The target was a DUF924 family protein from Aeromonas.

Target sequence: MQPWQPLLDFWFGDDSGDAPRAARQAPLWWGKSRETDALLAHRFGELAQAAAEGELAHWAEVPVGRLALILPLEHAESREQQARSVALFEALAAELADGPARETFEGFADFARRHQVIIQRFGRFPHRNTILGRTSTPEEAEFLQQPGSGF

Starting binder: QRFSFFFSGPPPPRMAFFYGFILVEEYKAAPGDPEERRRIRRKMEELIEYLRESGNHEAARSLQEFWDEVQ

All structures and binding outcomes here were computed, and none was measured in an experiment.

The first mutant, E65→P + F66→D, altered the binder's third helix, where E65 rested against target P100 and F66 against target L96 and A101. Predicted binding was weaker, and the starting design remained the parent. P65 made no lasting contact, D66 kept only A101, and the binder shifted on the target. Proline may have disturbed the helix, and a carboxylate probably suited the nonpolar patch poorly, but the effects were not separated.

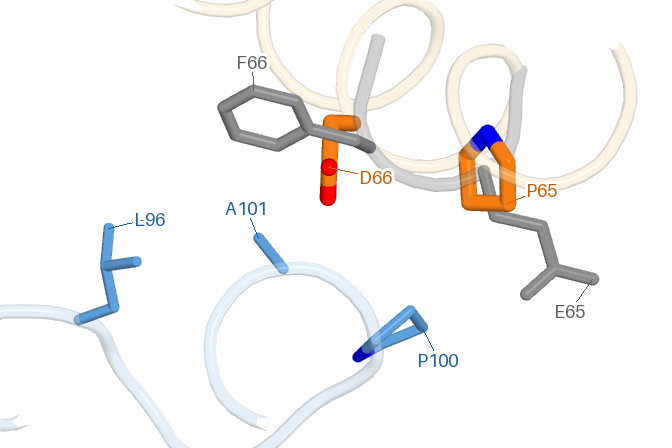
E65→P + F66→D beside target L96, P100 and A101, with old side chains in gray, new ones in orange and target residues in blue. Only one of the repeated predictions is pictured each time, with dashes for its possible hydrogen bonds; a bond that most other predictions lack is treated as absent in the text.

M15→A + F21→L changed the binder's first helix. M15 lay against target W11, F12, W29 and L71, and F21 against target P63, L92 and F105. Computed binding went down sharply, and the parent stayed. The mutant could not be placed reliably on the target. Shrinking both side chains probably removed important hydrophobic packing, though either swap could have dominated.

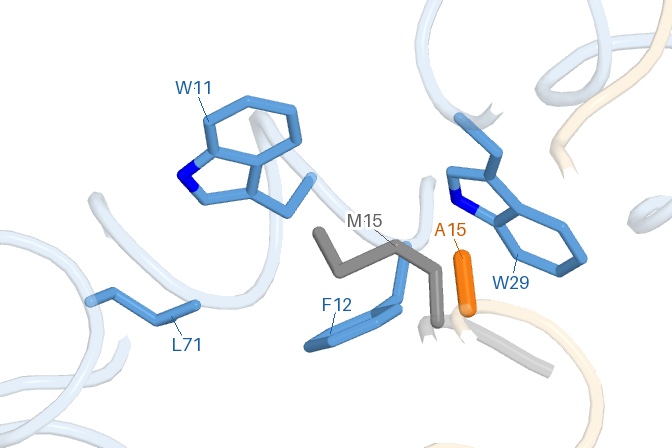
M15→A laid onto the parent's pose, among target W11, F12, W29 and L71.

K43→E reversed a charge in the second helix, where the lysine formed a salt bridge with target D15 but also sat near the positive target R21. The mutant was predicted to bind more tightly and became the parent. E43 paired with that arginine, suggesting that relief of charge repulsion helped. The binder also shifted, bringing its loop residues F3, F7 and P11 onto target A76, H75 and W30, respectively.

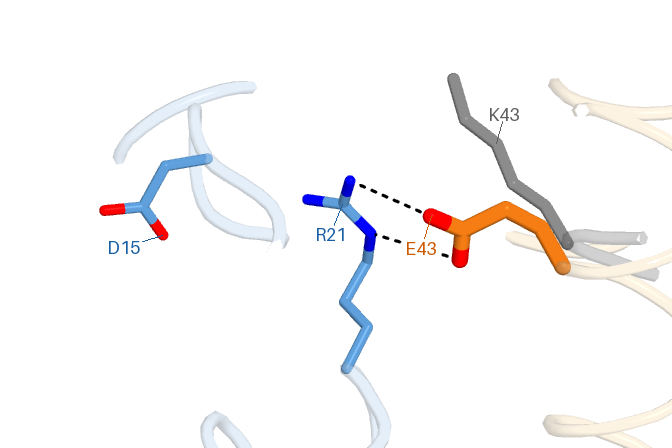
K43→E beside target D15 and R21.

F7→P + S62→R replaced a loop phenylalanine lying on target W11 and H75, and a third-helix serine that grazed target P100 and T104. Predicted binding was about the same, so neither swap was kept. In a shifted pose, P7 only brushed target R114, while R62 hydrogen-bonded to T104. The new bond may have offset the lost packing, or neither mattered much.

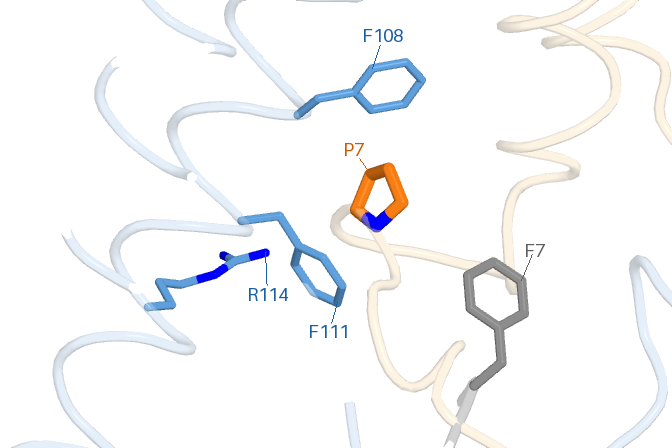
F7→P near target F108, F111 and R114, with the parent laid onto the new pose.

Next came F6→W + R14→N. In the loop, F6 contacted target K32, S33, D37, R128 and I131; in the first helix, R14 formed a salt bridge with target E74 and leaned on target F108 and F111. Computed binding hardly moved, and the parent was retained. W6 stayed in the same area and added a side-chain hydrogen bond to D37, while N14 kept only F108. The E74 salt bridge therefore looked dispensable, unless the tryptophan compensated.

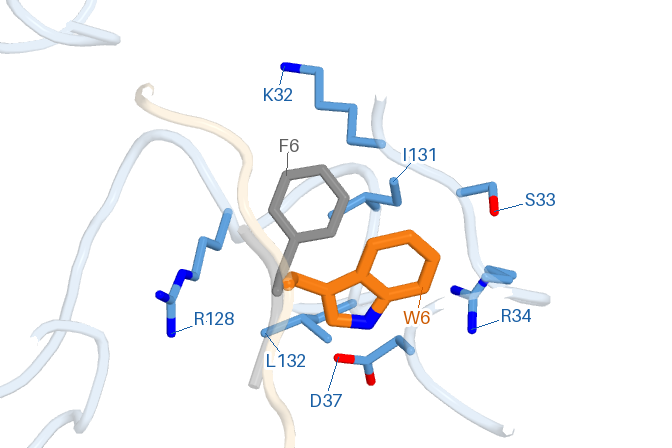
F6→W among target K32, S33, R34, D37, R128 and I131.

P11→G + F18→M involved a loop proline on target W30 and a first-helix ring surrounded by target F12, L67, L71, F89, F105 and F108. The mutant was expected to bind about as well as the parent and was set aside. G11 skimmed target W29, and M18 retained F12, L67 and F89. Flexible, nonpolar methionine may have filled enough of the pocket, and a new hydrogen bond from binder S4 to target D37 may have helped.

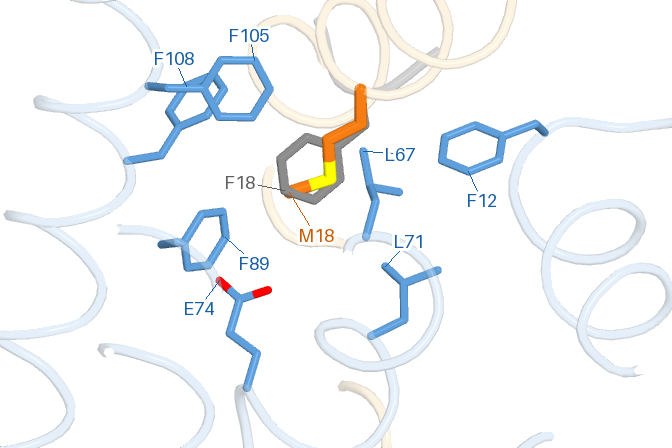
F18→M among target F12, L67, L71, F89, F105 and F108.

In Q1→S + F7→P + Y19→L, the binder's terminal Q1 had no stable partner, and F7 touched target W11 and H75. Y19, in the first helix, lay against target F12 and R21 and hydrogen-bonded to the latter. Predicted binding was stronger, and all three swaps were carried forward. S1 remained free, P7 met target F111, and L19 kept the tyrosine's packing partners without its hydrogen bond. Since F7→P had already appeared in a neutral mutant, a better fit of the compact leucine was a plausible but untested explanation.

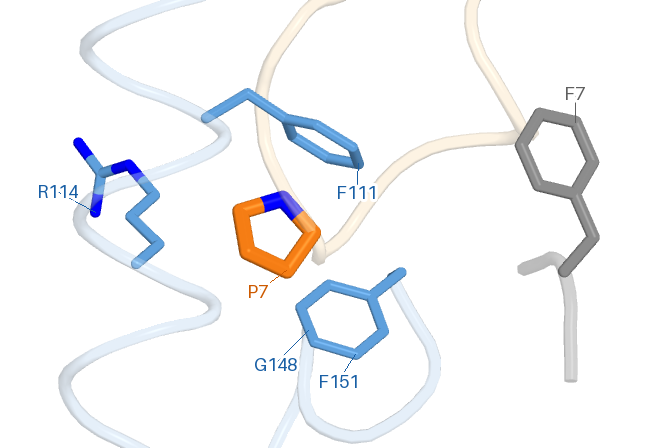
F7→P near target F111, R114, G148 and F151, with the parent laid onto the new pose.

R14→M + F66→W replaced the arginine that engaged target E74, F108 and F111, and a phenylalanine that by now touched only target A101. Computed binding went up, making this the parent. M14 gave up the salt bridge and nestled among target F89, F108 and F111, while W66 spanned target L96 and A101. Binder F18 also gained target I70. Both swaps plausibly improved the cover of nonpolar surface, and neither could be credited alone.

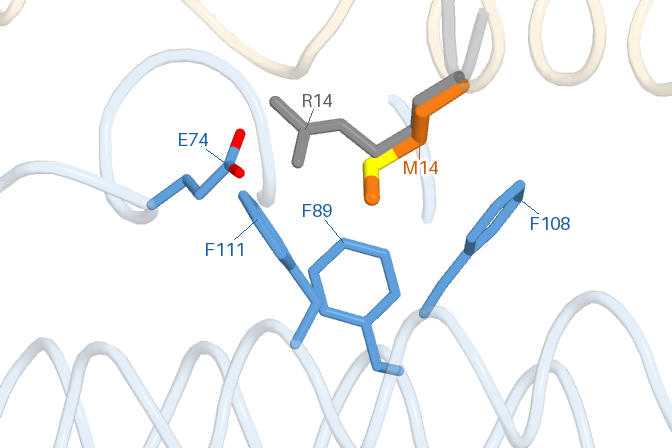
R14→M beside target E74, F89, F108 and F111.

S4→A + Y50→H changed a loop serine in faint contact with target H75 and a second-helix tyrosine lying across target A22, A23 and A26. Predicted binding was essentially unchanged, and the parent stood. A4 had no steady partner; H50 kept A26 and hydrogen-bonded to target W30. Elsewhere, binder S8 gained hydrogen bonds to target D37 as binder E43 lost its salt bridge, possibly an even trade.

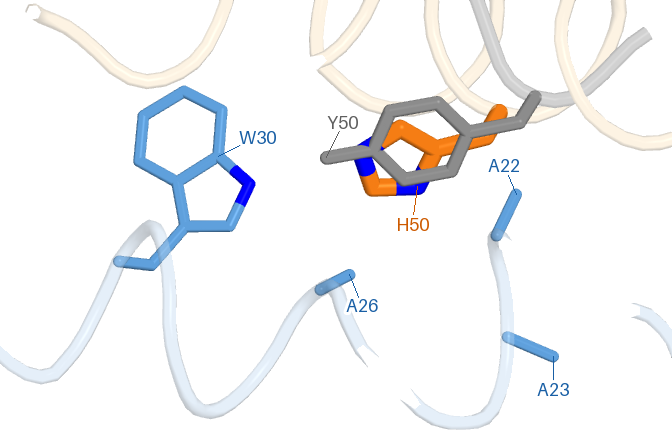
Y50→H beside target A22, A23, A26 and W30.

R39→Y + Y50→F swapped the same tyrosine along with second-helix R39, which paired with target D15 close to the like charge of target R21. The mutant was predicted to bind about as tightly and was not kept. Y39 touched D15 without a salt bridge, and F50 lay on target A22, A26 and W30. Binder E26 took over from E43 as the target arginine's partner, suggesting that these charges could pair in several comparable ways.

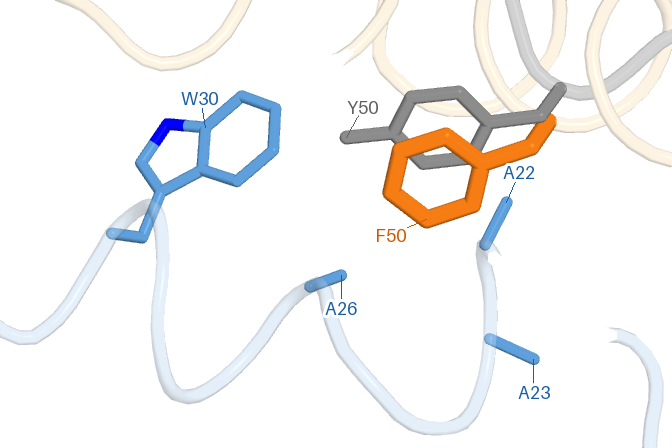
Y50→F beside target A22, A23, A26 and W30.

P13→V + Y50→Q replaced a proline early in the first helix, which had no consistent target contact, and again the tyrosine on target A22, A23 and A26. This mutant was expected to be a stronger binder and became the parent. V13 lightly touched target W30 and F108, Q50 hydrogen-bonded to the backbone of target A22, and binder S8 bonded to target D37. Glutamine's amide may have suited the exposed backbone better than the rings had, although the valine could also have helped by resettling the helix and loop.

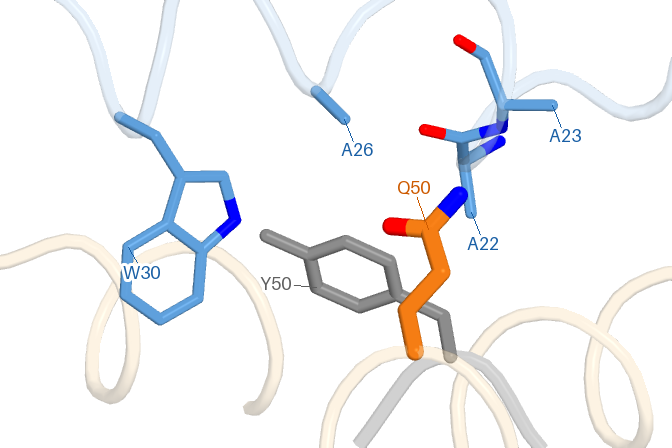
Y50→Q beside target A22, A23, A26 and W30.

R2→E + F18→L + Q50→Y altered the loop's unengaged R2, the ring enclosed by target F12, L67, I70, L71, F89 and F105, and the glutamine bonded to target A22. The mutant was predicted to bind more weakly and was dropped. E2 just reached target E77, L18 held only F12, L67 and F105, and Y50 regained its alanine contacts without the backbone bond. Poorer pocket filling and the loss of that bond were both reasonable explanations.

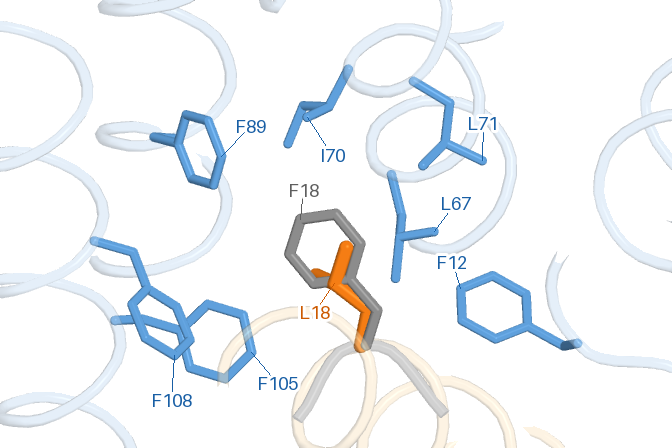
F18→L among target F12, L67, I70, L71, F89 and F105.

With S8→D + E25→R, the swaps fell on the loop serine bonded to target D37 and a first-helix glutamate resting on target V64. Computed binding stayed level, leaving the parent in place. D8 lost the hydrogen bonds and put a negative charge beside D37, while R25 moved to target P63. New contacts, including a hydrogen bond from binder Q50 to target W30, may have balanced the apparent repulsion.

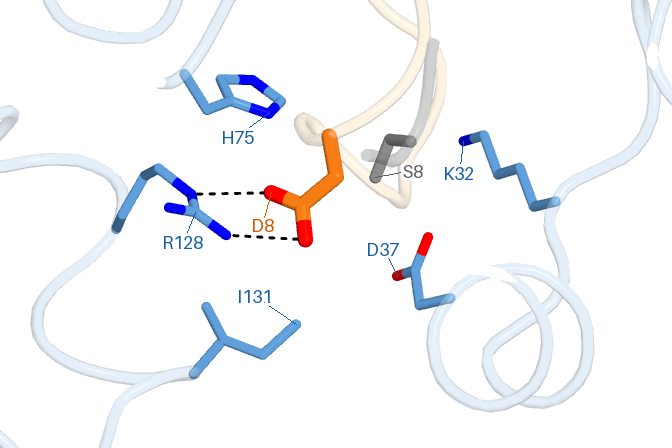
S8→D near target K32, D37, H75, R128 and I131.

F21→Y + W66→V added a hydroxyl to the ring contacting target P63, L67, L92 and F105, and shrank the side chain lying on target A101 and F105. Predicted binding was much weaker, and neither swap survived. Both new residues lost F105 while keeping their other partners. The small valine probably left nonpolar surface uncovered, and its branched shape is less favorable in a helix, but this pair alone could not assign the loss.

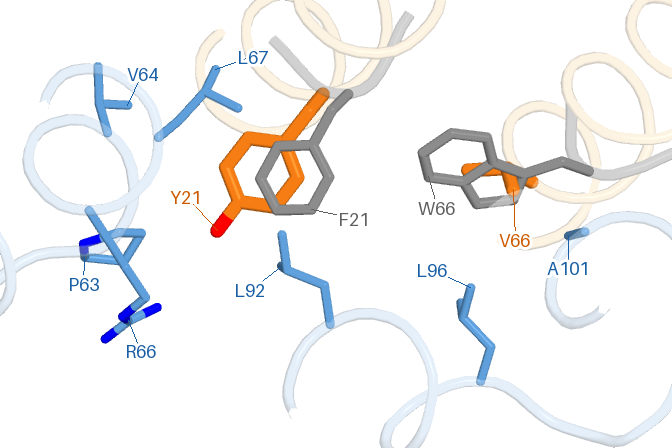
F21→Y + W66→V near target P63, L67, L92, L96 and A101.

R2→K + M15→Y combined a conservative swap at a free loop position with replacement of the methionine against target W11, F12 and W29. Computed binding went down, so the parent was kept. K2 stayed unengaged, while Y15 held those partners, added target L71 and hydrogen-bonded to target E74. However, binder S8 came away from target D37, and binder P10 from L71. The bulkier ring may have gained its contacts by displacing the loop.

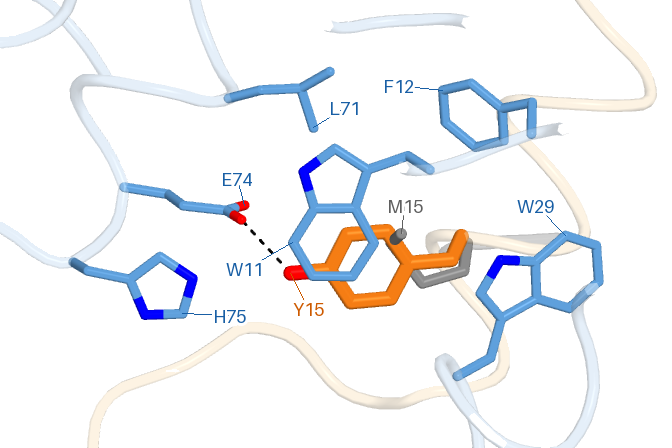
M15→Y among target W11, F12, W29, L71 and E74.

F5→H changed a loop residue that had only glancing contact with target L132. The mutant was expected to be an equivalent binder and was not adopted. H5 made similarly faint contact with target K32, consistent with a position that contributed little.

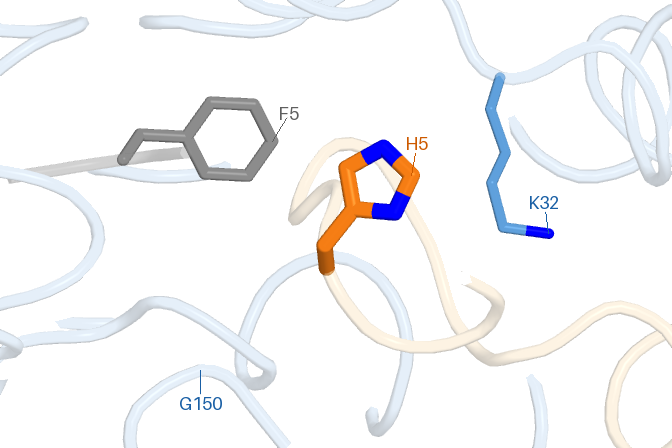
F5→H near target K32 and G150, with the parent laid onto the new pose.

S8→G + F21→Y + S62→R revisited the serine bonded to target D37 and the ring on target P63, L67, L92 and F105, together with S62, now hydrogen-bonded to target T104 and the P100 backbone. Predicted binding held steady, as did the parent. G8 bonded through its backbone to target K32 and D37, Y21 kept all the ring's partners, and R62 still engaged P100 and T104. Tyrosine could evidently fit with binder W66 present, which pointed toward W66→V, alone or in combination, as the source of their earlier large loss.

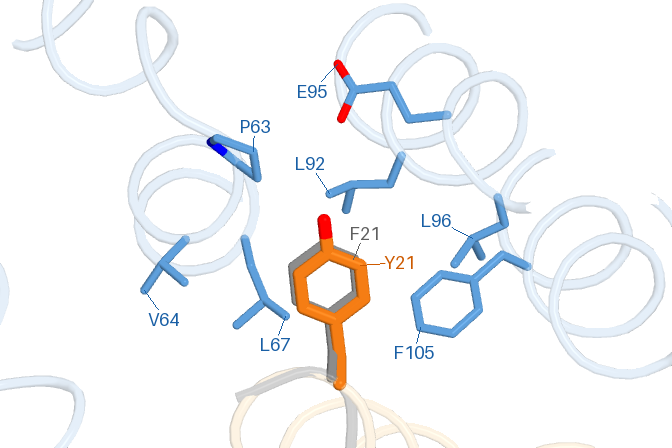
F21→Y among target P63, L67, L92, L96 and F105.

F6→Y + R39→K + E69→A replaced the loop ring on target R128, the arginine paired with target D15, and a third-helix glutamate at the fringe of target P100. Computed binding showed no real change, and the swaps were left behind. Y6 made only marginal contacts and A69 none that lasted. K39 preserved the salt bridge, so either positive side chain seemed adequate there.

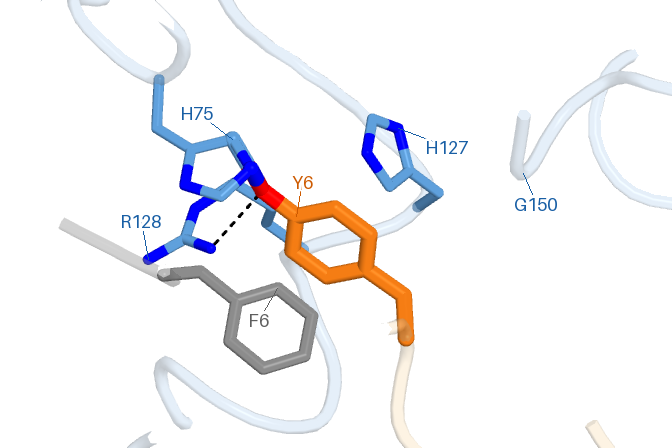
F6→Y near target H75, H127, R128 and G150, with the parent laid onto the new pose.

The best design carried Q1→S + F7→P + P13→V + R14→M + Y19→L + K43→E + Y50→Q + F66→W. It was predicted to bind far more tightly than the starting binder, with a confidently modelled interface.

Final binder: SRFSFFPSGPPPVMMAFFLGFILVEEYKAAPGDPEERRRIRREMEELIEQLRESGNHEAARSLQEWWDEVQ

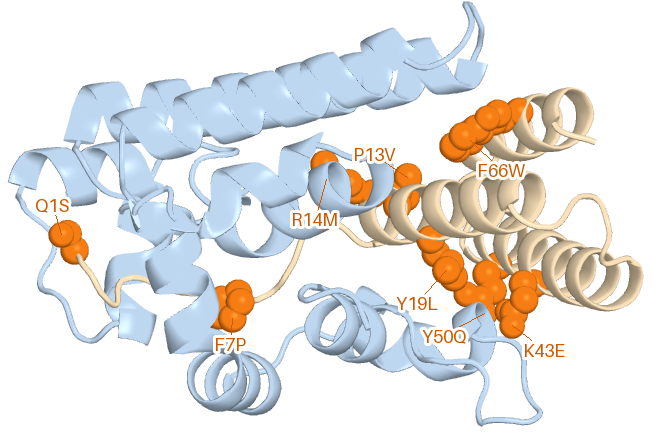
The final complex, with the target in pale blue, the binder in pale orange and side chains that differ from the start as orange spheres.

Overall, the predictions favored a hydrophobic face on the binder's first helix: M14 against target F89, F108 and F111, M15 against target W11, F12 and W29, and F17, F18, L19 and F21 covering the neighboring surface. They also favored a large aromatic at binder position 66, over target A101 and F105. Around that core, the preferred residues were polar: glutamate at 43 near target R21, and glutamine at 50 by the backbone of target A22. Among the retained swaps, only K43→E was tested alone.

Binder loop positions 4 to 8 and positions 25, 39, 62 and 69 tolerated change, and methionine at 18 and tyrosine at 21 each appeared in a neutral mutant. The choices to avoid, on these predictions, were lysine at 43 and, less certainly because they came with other swaps, alanine or tyrosine at 15, leucine at 18 or 21, proline at 65, and a small or charged side chain at 66.